Side chains at the interface of a minibinder and a DUF86 protein

The target is a DUF86 domain-containing protein from Campylobacterota. Its binding site is a largely hydrophobic patch of helical surface, bordered by charged residues and a loop at either end.

Target sequence: MFKSNRDYKLYIEDIAFECKNIKKFIENITYGEFTENLEKVYAVAKAFENIGEAVKNIPKGLTENYPEIPWSEIAKMRDVLTHHYFGVDDKVLWDTLDEDFDEFEKAVNDMLSKLDNKS

The starting design is an 80-residue minibinder: MSEEEILETKAKYLMLLIGILKRLHAYFVNEYNRMIAAGSDDYERLAQLKEDIAETKAVIEEFQEKLAETQAALEEVLAQ

Predicted complex (target, then binder):
């Protein structure tokens, strides 16, 4: 099993990029403004799906170096999400962003930082 | 990272994932119940929602078990 350091870093960078996009899409708006802009709702939902797909492409040999991240569970999240491109309520998306997203983004950025230090 | 920091971080990620799953599960349950109450004849969508409800429930239980294992390991580290 031979993977370059650049391959797994690119997947983590993709996740960080999507996190940044999500924050940009919801910047300085209210929940009501979010739900009235279907392009933003769709873009956020698509970004979450892209994040899940990128996680599935992180090599096993790399994930062993980051035991603080529940890699198998994150990958399984993508499998759960593939059946629905968010027929999910806008409120569910918004509450996730309001309550849980900062912790996820912190984890992703920490992960990328550790990959840079190990390179 | 210390063993404590590793376990705390993993628990935080698991709680995040469980939170998202619980919201998705609740959405599927509410949508299914709404369609039943409305007398919907979209049997294909109803069947898909039942599968989504079962799948999200099973994954939530799996992740909750992993979270409990992680929290138990953290408690043991902190007790030392």
């Amino acid at each position: 099993m031979f993977k370059s350091n650049r391959d797994y870093k690119l997947y983590i960078e993709d996740i960080a990029f999507e996190c940044k996009n999500i924050k940009k899409f919801i910047e300085n708006i209210t929940y009501g403004e979010f739900t009235e802009n279907l392009e933003k709702v769709y873009a956020v939902a698509k970004a979450f799906e892209n994040i899940g797909e990128a996680v599935k492409n992180i090599p096993k040999g790399l994930t062993e170096n980051y035991p603080e991240i529940p890699w198998s569970e994150i990958a399984k999240m993508r499998d759960v999400l593939t059946h629905h491109y968010f027929g999910v309520d806008d409120k569910v998306l918004w509450d996730t962003l309001d309550e849980d997203f900062d912790e996820f983004e912190k984890a992703v950025n920490d992960m990328l930082s550790k990959l840079d230090n190990k390179s | 990272m210390s063993e404590e920091e590793i376990l705390e971080t993993k628990a935080k990620y698991l709680m995040l994932l469980i939170g998202i799953l619980k919201r998705l599960h609740a959405y599927f349950v509410n949508e299914y119940n709404r369609m039943i109450a409305a007398g919907s004849d979209d049997y294909e969508r109803l069947a898909q929602l039942k599968e989504d409800i079962a799948e999200t429930k099973a994954v939530i239980e799996e992740f909750q078990e992993k979270l409990a294992e992680t929290q138990a390991a953290l408690e043991e580290v902190l007790a030392q």

The binder's first helix runs from the target loop at P67 to P70, across target I74 and M77, to the loop that carries H84 and D89. Its second helix lies beside target K76 and V80. All structures and binding outcomes here are predictions, with no experimental measurements behind them. Each design makes one change to the parent, meaning the best design so far, and is compared with it.

Would one expect the L17F design to bind the target less well than the parent? No, comparable binding is predicted. In the middle of the first helix, leucine and phenylalanine both rest against target E73, I74 and M77. The ring appears to fit, but binder L14 loses touch with target P70, and binder V59 with target V80. Leucine stays.

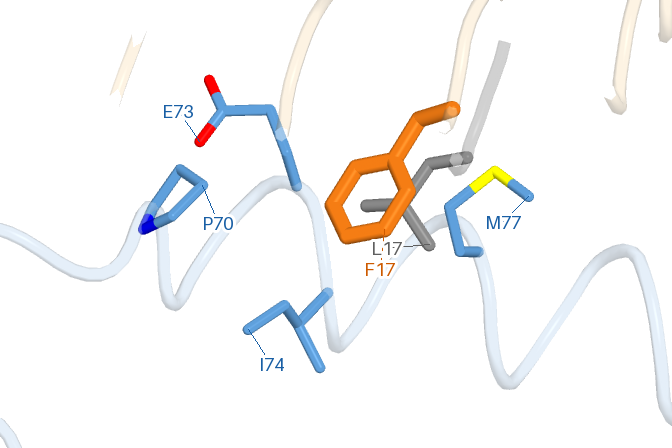
L17F beside target P70, E73, I74 and M77, with the old side chain gray, the new one orange and target residues blue. These views use one predicted model apiece and draw its polar contacts as dashes; a bond that most other predictions lack is treated as absent in the text.

Is predicted binding gained or reduced with Y13S? Neither; it is about the same. One turn earlier on the helix, tyrosine lies across target E68, I69 and P70, while serine reaches only P70. Since so much side chain can go with little effect, the tyrosine probably contributes less than its size suggests. The parent is retained.

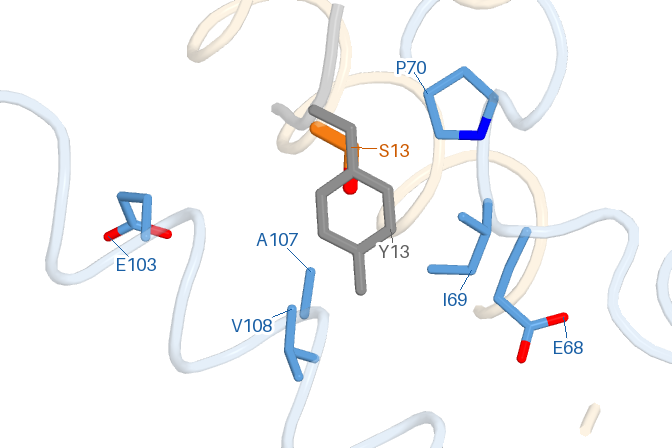
Y13S with target E68, I69, P70 and E103.

Does Y13L sacrifice binding strength? No, predicted strength improves. Leucine gives up the tyrosine's contact with target E68, holds on to I69 and P70, and reaches D100 on a neighboring target helix. A plausible reading is that it fills this space better than either a broad, rigid ring or a tiny serine. Y13L is carried forward in the new parent.

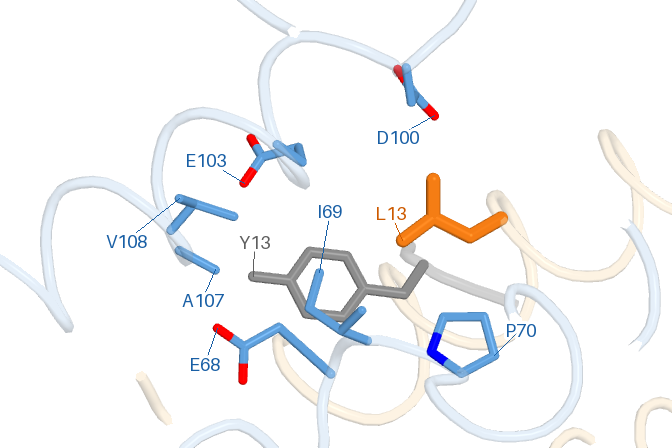
Y13L among target E68, I69, P70, D100 and E103.

What would you expect if K10R were applied to this parent? Expect roughly unchanged binding. The first-helix lysine leans on target E68. Arginine does too, and it also meets target P70, hydrogen-bonds to the backbone of P67 and I69, and forms a salt bridge with E73, while its own backbone bonds to that of E68. The cost of stripping water from these polar groups may cancel their benefit. Lysine stays.

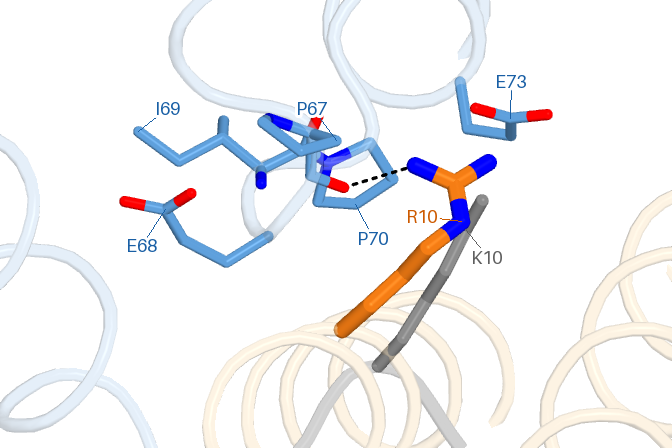
K10R beside target P67, E68, I69, P70 and E73.

Is the M1R design expected to bind the target less well than the parent? No, the two are predicted to be comparable. At the binder's amino terminus, methionine touches target E68, and arginine adds a salt bridge to that contact. An ion pair at a chain end competes with water, which may be why it earns so little. The change is set aside.

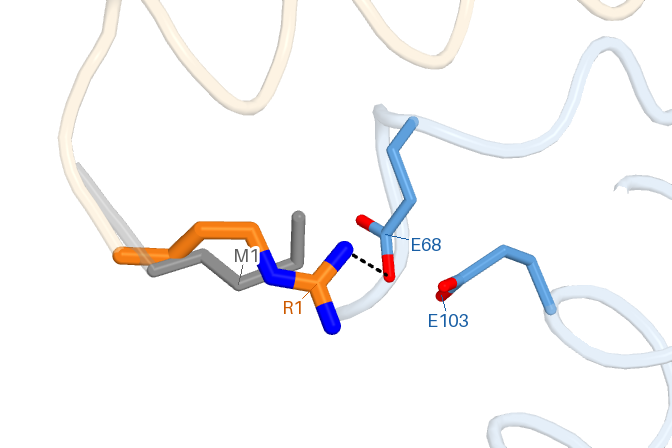
M1R with target E68 and E103.

Is binding gained or reduced with L21R? Reduced, and by a large margin in the prediction. This first-helix leucine sits against target M77, whereas the arginine design cannot be placed reliably on the target. There are no new contacts to inspect, but forcing a charge against a hydrophobic surface is a likely cause. The parent keeps leucine.

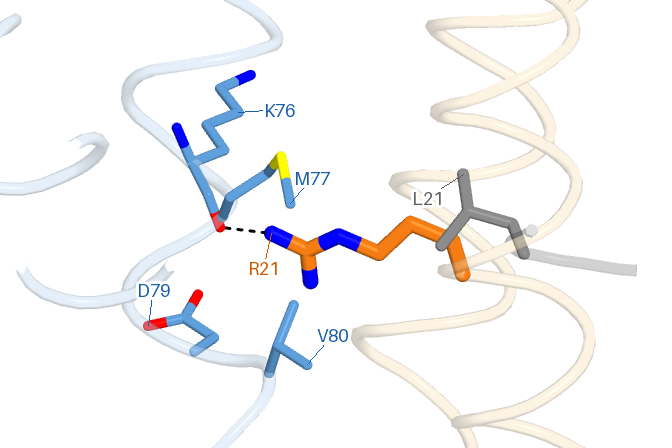
L21R near target K76, M77, D79 and V80.

Does L16H sacrifice binding strength? No, computed strength is preserved. Leucine at this first-helix position meets target T96, and histidine meets target D100 instead. Both partners are polar, so this edge of the site may suit a polar ring about as well as a hydrocarbon. The parent stands.

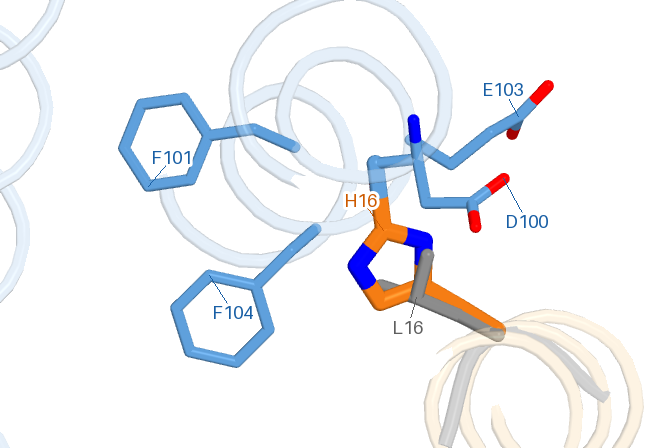
L16H near target D100, F101, E103 and F104, with the parent laid onto the new pose.

What would you expect if I20L were tested against the target? Expect much the same binding. Leucine keeps the isoleucine's contacts with target M77 and T96 but loses V92. Along the same helix, binder K10 gains a backbone hydrogen bond with target E68, and binder L16 and Y27 reach target D100 and D89, respectively. These rearrangements bring no clear advantage, and isoleucine stays.

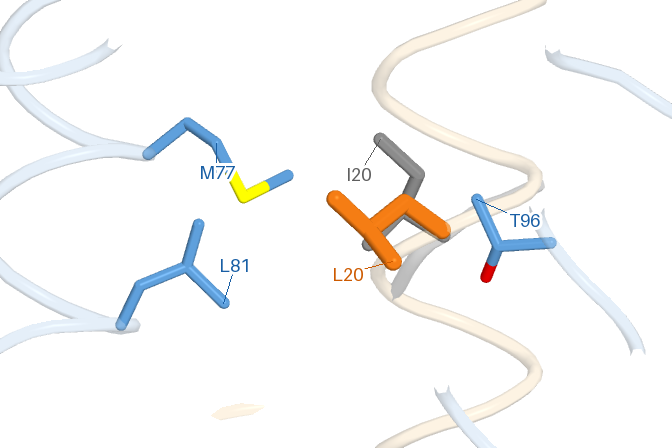
I20L near target M77, L81 and T96, with the parent superimposed on the new pose.

Would the K10W design be expected to bind less well than the parent? Yes, it is predicted to bind far more weakly. Lysine lies against target E68, but with tryptophan no dependable arrangement of the complex emerges. Given that arginine is tolerated, the position seems to suit a flexible, positive side chain next to this acidic residue, and may lack room for a rigid double ring. The change is dropped.

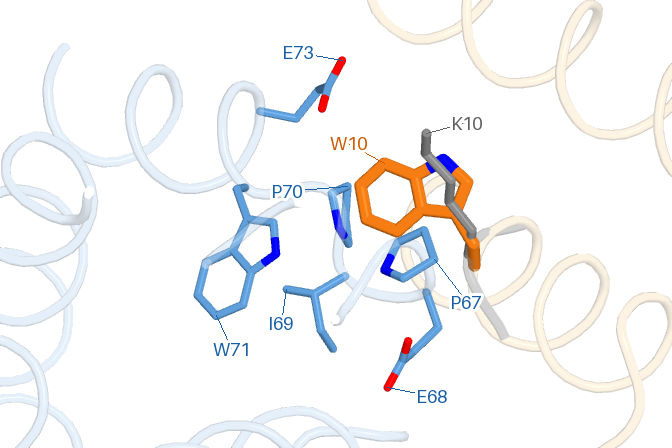
K10W laid onto the parent's pose, beside target P67, E68, I69, P70, W71 and E73.

Is modelled binding gained or reduced with E55L? Neither; it is essentially unchanged. The glutamate on the second helix only grazes target V80 and H84, and leucine finds no lasting partner. Elsewhere, binder K10 gains the backbone bond to target E68, and binder L21 reaches target V80. A hydrophobic group generally needs a surface to cover if it is to help. Glutamate stays.

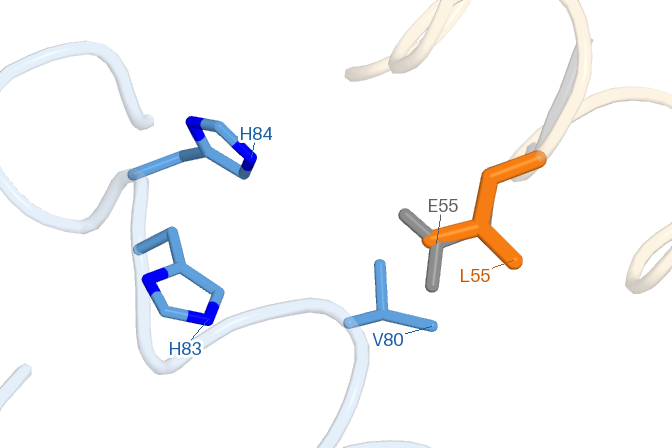
E55L with target V80, H83 and H84.

Does T9I sacrifice binding strength? No, strength is predicted to hold. Early in the first helix, threonine touches target E68 and E103, while isoleucine keeps only E68. Binder L16 also trades target T96 for D100. The threonine hydroxyl appears dispensable in this parent, but replacing it offers no clear gain, so it remains.

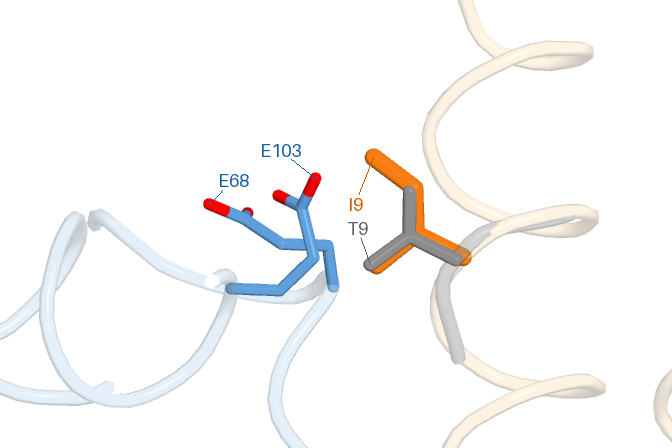
T9I beside target E68 and E103.

What would you expect if R23I were applied to the binder? The predicted result is weaker binding. Arginine, farther along the first helix, lies against target V92 and forms a salt bridge with target D95. Isoleucine touches target V88 and V92 but cannot pair with a charge. Binder I20 also loses target V92, although binder K10 gains its backbone bond to target E68. The added hydrophobic contact apparently fails to repay the losses, and the parent stands.

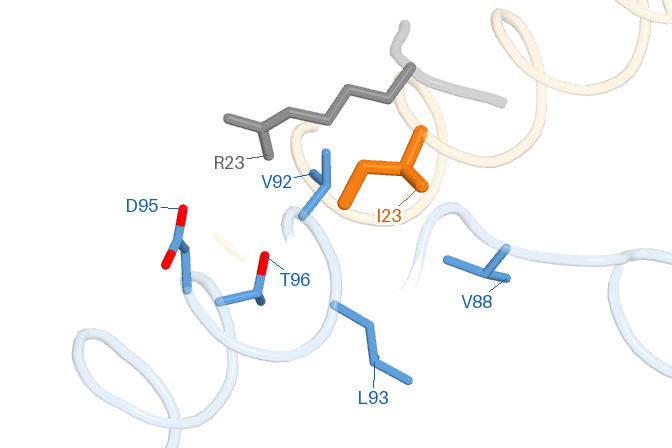
R23I among target V88, V92, L93, D95 and T96.

Would L24V be expected to weaken binding? No, comparable binding is predicted. This first-helix leucine only brushes target V80, L81, V88 and V92, and the shorter valine settles against L81. With such a loose fit to begin with, there may be little to lose by trimming it. Leucine is retained.

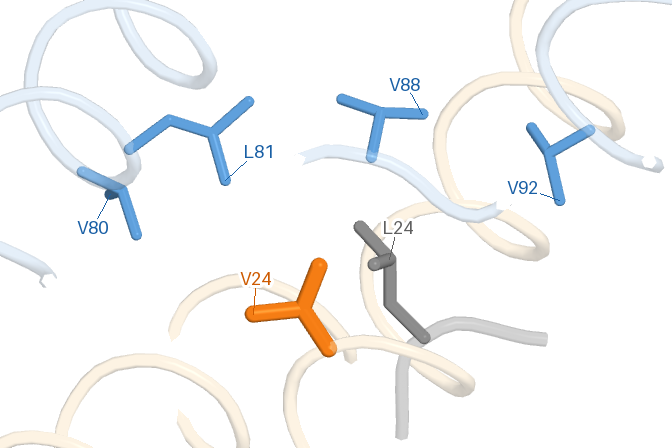
L24V with target V80, L81, V88 and V92.

Is binding gained or reduced with F28V? Neither, according to the prediction. Late in the first helix, phenylalanine rests on target H84, while valine makes no consistent contact. The backbone bond between binder K10 and target E68 appears again. The ring's contact is therefore probably minor or readily offset, and the parent is unchanged.

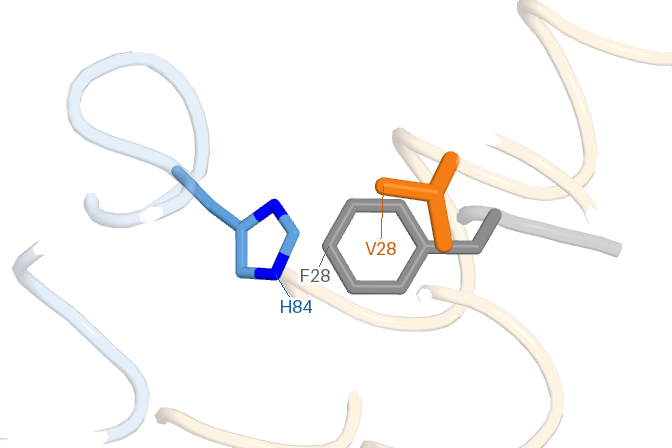
F28V beside target H84.

Does L16F sacrifice binding strength? No, modelled strength is preserved. Phenylalanine keeps the leucine's contact with target T96 and extends to D100, and binder K10 makes its backbone bond to target E68. Leucine, histidine and phenylalanine all fare alike, suggesting a position with room to spare in this parent. Leucine stays.

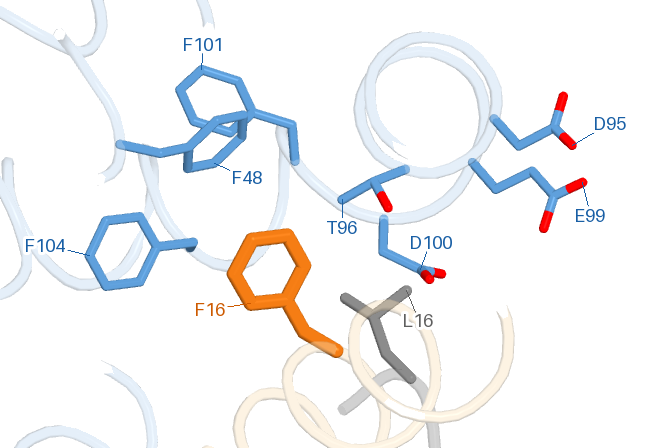
L16F among target F48, T96, D100, F101 and F104.

What would you expect from E62L? Expect roughly unchanged binding. The second-helix glutamate forms a salt bridge with target K76, and leucine puts no stable contact in its place. Water may satisfy those charges nearly as well as they satisfy each other. The change is not carried forward.

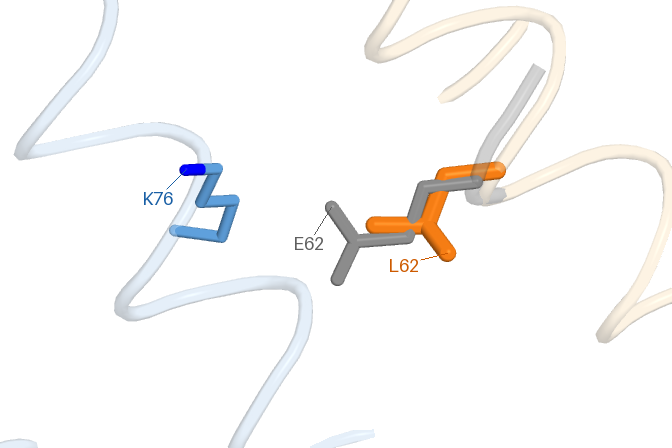
E62L beside target K76.

Is the L21V design expected to bind less well than the parent? No, similar binding is predicted. Where leucine presses on target M77, valine just skims it. Set beside the arginine result, this suggests that staying nonpolar matters more at binder position 21 than filling all the available space. The parent keeps leucine.

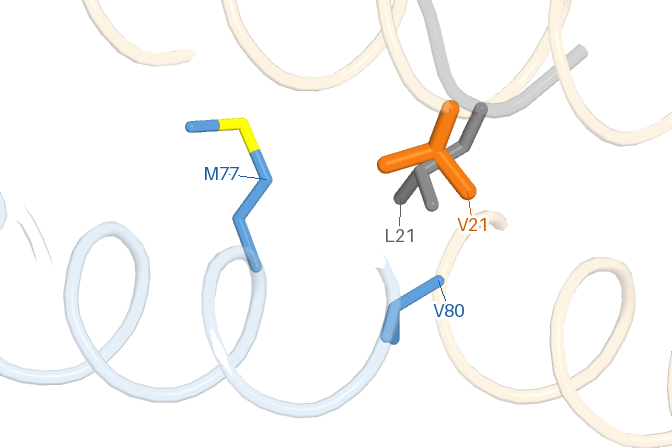
L21V with target M77 and V80.

Is binding gained or reduced with R23S? Gained, and the predicted gain is large. The arginine's salt bridge to target D95 disappears, but serine keeps target V92, adds L93, and forms a backbone-to-backbone hydrogen bond with target D89. Farther away, binder K12 and L13 reach target E103, and binder K10 bonds to the backbone of target E68. Binder L16 and I20 both lose target T96, and I20 also loses target V92.

Because the bond to target D89 uses the backbone, the serine's hydroxyl need not be the explanation. Its small size may let the helix settle closer to the loop. On that reading, arginine and isoleucine are both too bulky, with arginine partly compensating through its flexibility and salt bridge. R23S joins Y13L in the new parent.

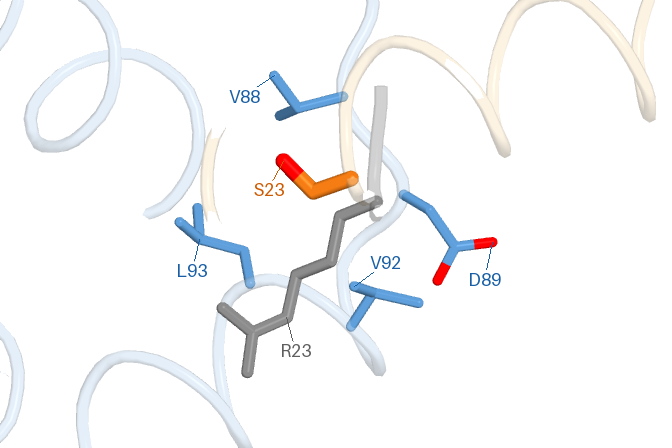
R23S near target V88, D89, V92 and L93, with the previous parent laid onto the new pose.

Does S23L sacrifice binding strength? Yes, a great deal of predicted strength is sacrificed. The serine's hold on target D89, V92 and L93 is gone, leucine finds no steady partner, and the binder shifts on the target. Binder K12 and L13 lose target E103, and binder L16 loses target D100. As with isoleucine, a branched hydrophobic side chain here seems to obstruct close approach. Serine stays.

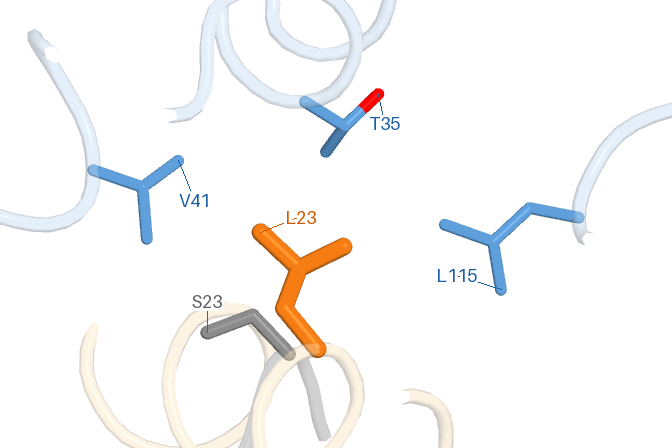
S23L with target T35, V41 and L115, and the parent laid onto the new pose.

The best design overall is Y13L/R23S, which is predicted to bind far better than the start and has a confidently modelled interface.

Its sequence is: MSEEEILETKAKLLMLLIGILKSLHAYFVNEYNRMIAAGSDDYERLAQLKEDIAETKAVIEEFQEKLAETQAALEEVLAQ

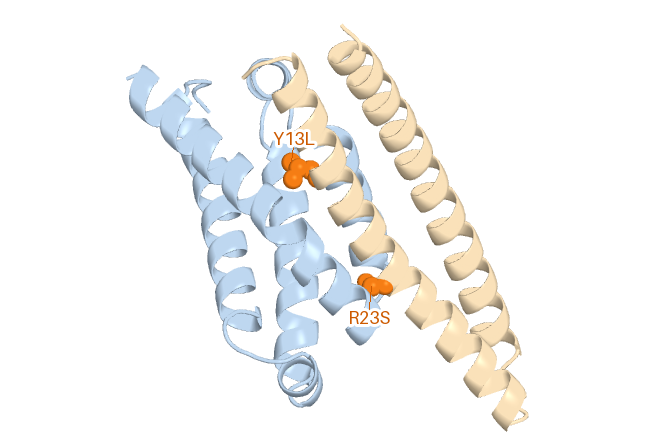
The whole final complex, with the target pale blue, the binder pale orange and the Y13L/R23S side chains as orange spheres.

What, then, does this target want from a binder? The predictions favor a hydrophobic stripe along the first helix. In the final model, binder L13 and L14 meet the target around P70, binder L16 lies against target F48, F101 and F104, and binder L17, I20 and L21 gather around target M77. Leucine is favored over tyrosine or serine at binder position 13, while positions 16, 17, 20, 21 and 24 accept the other hydrophobic side chains tried, at least in the parents that received them.

At the ends of the stripe, the favored design makes backbone hydrogen bonds to target E68 and D89. These come with a flexible, positive residue at binder position 10 and a small one, serine, at position 23. Extra salt bridges at the rim bring no clear predicted benefit, and neither does leucine at binder position 55 or 62. What the predictions advise against in the binder is tryptophan at position 10, arginine at position 21, and leucine or isoleucine at position 23.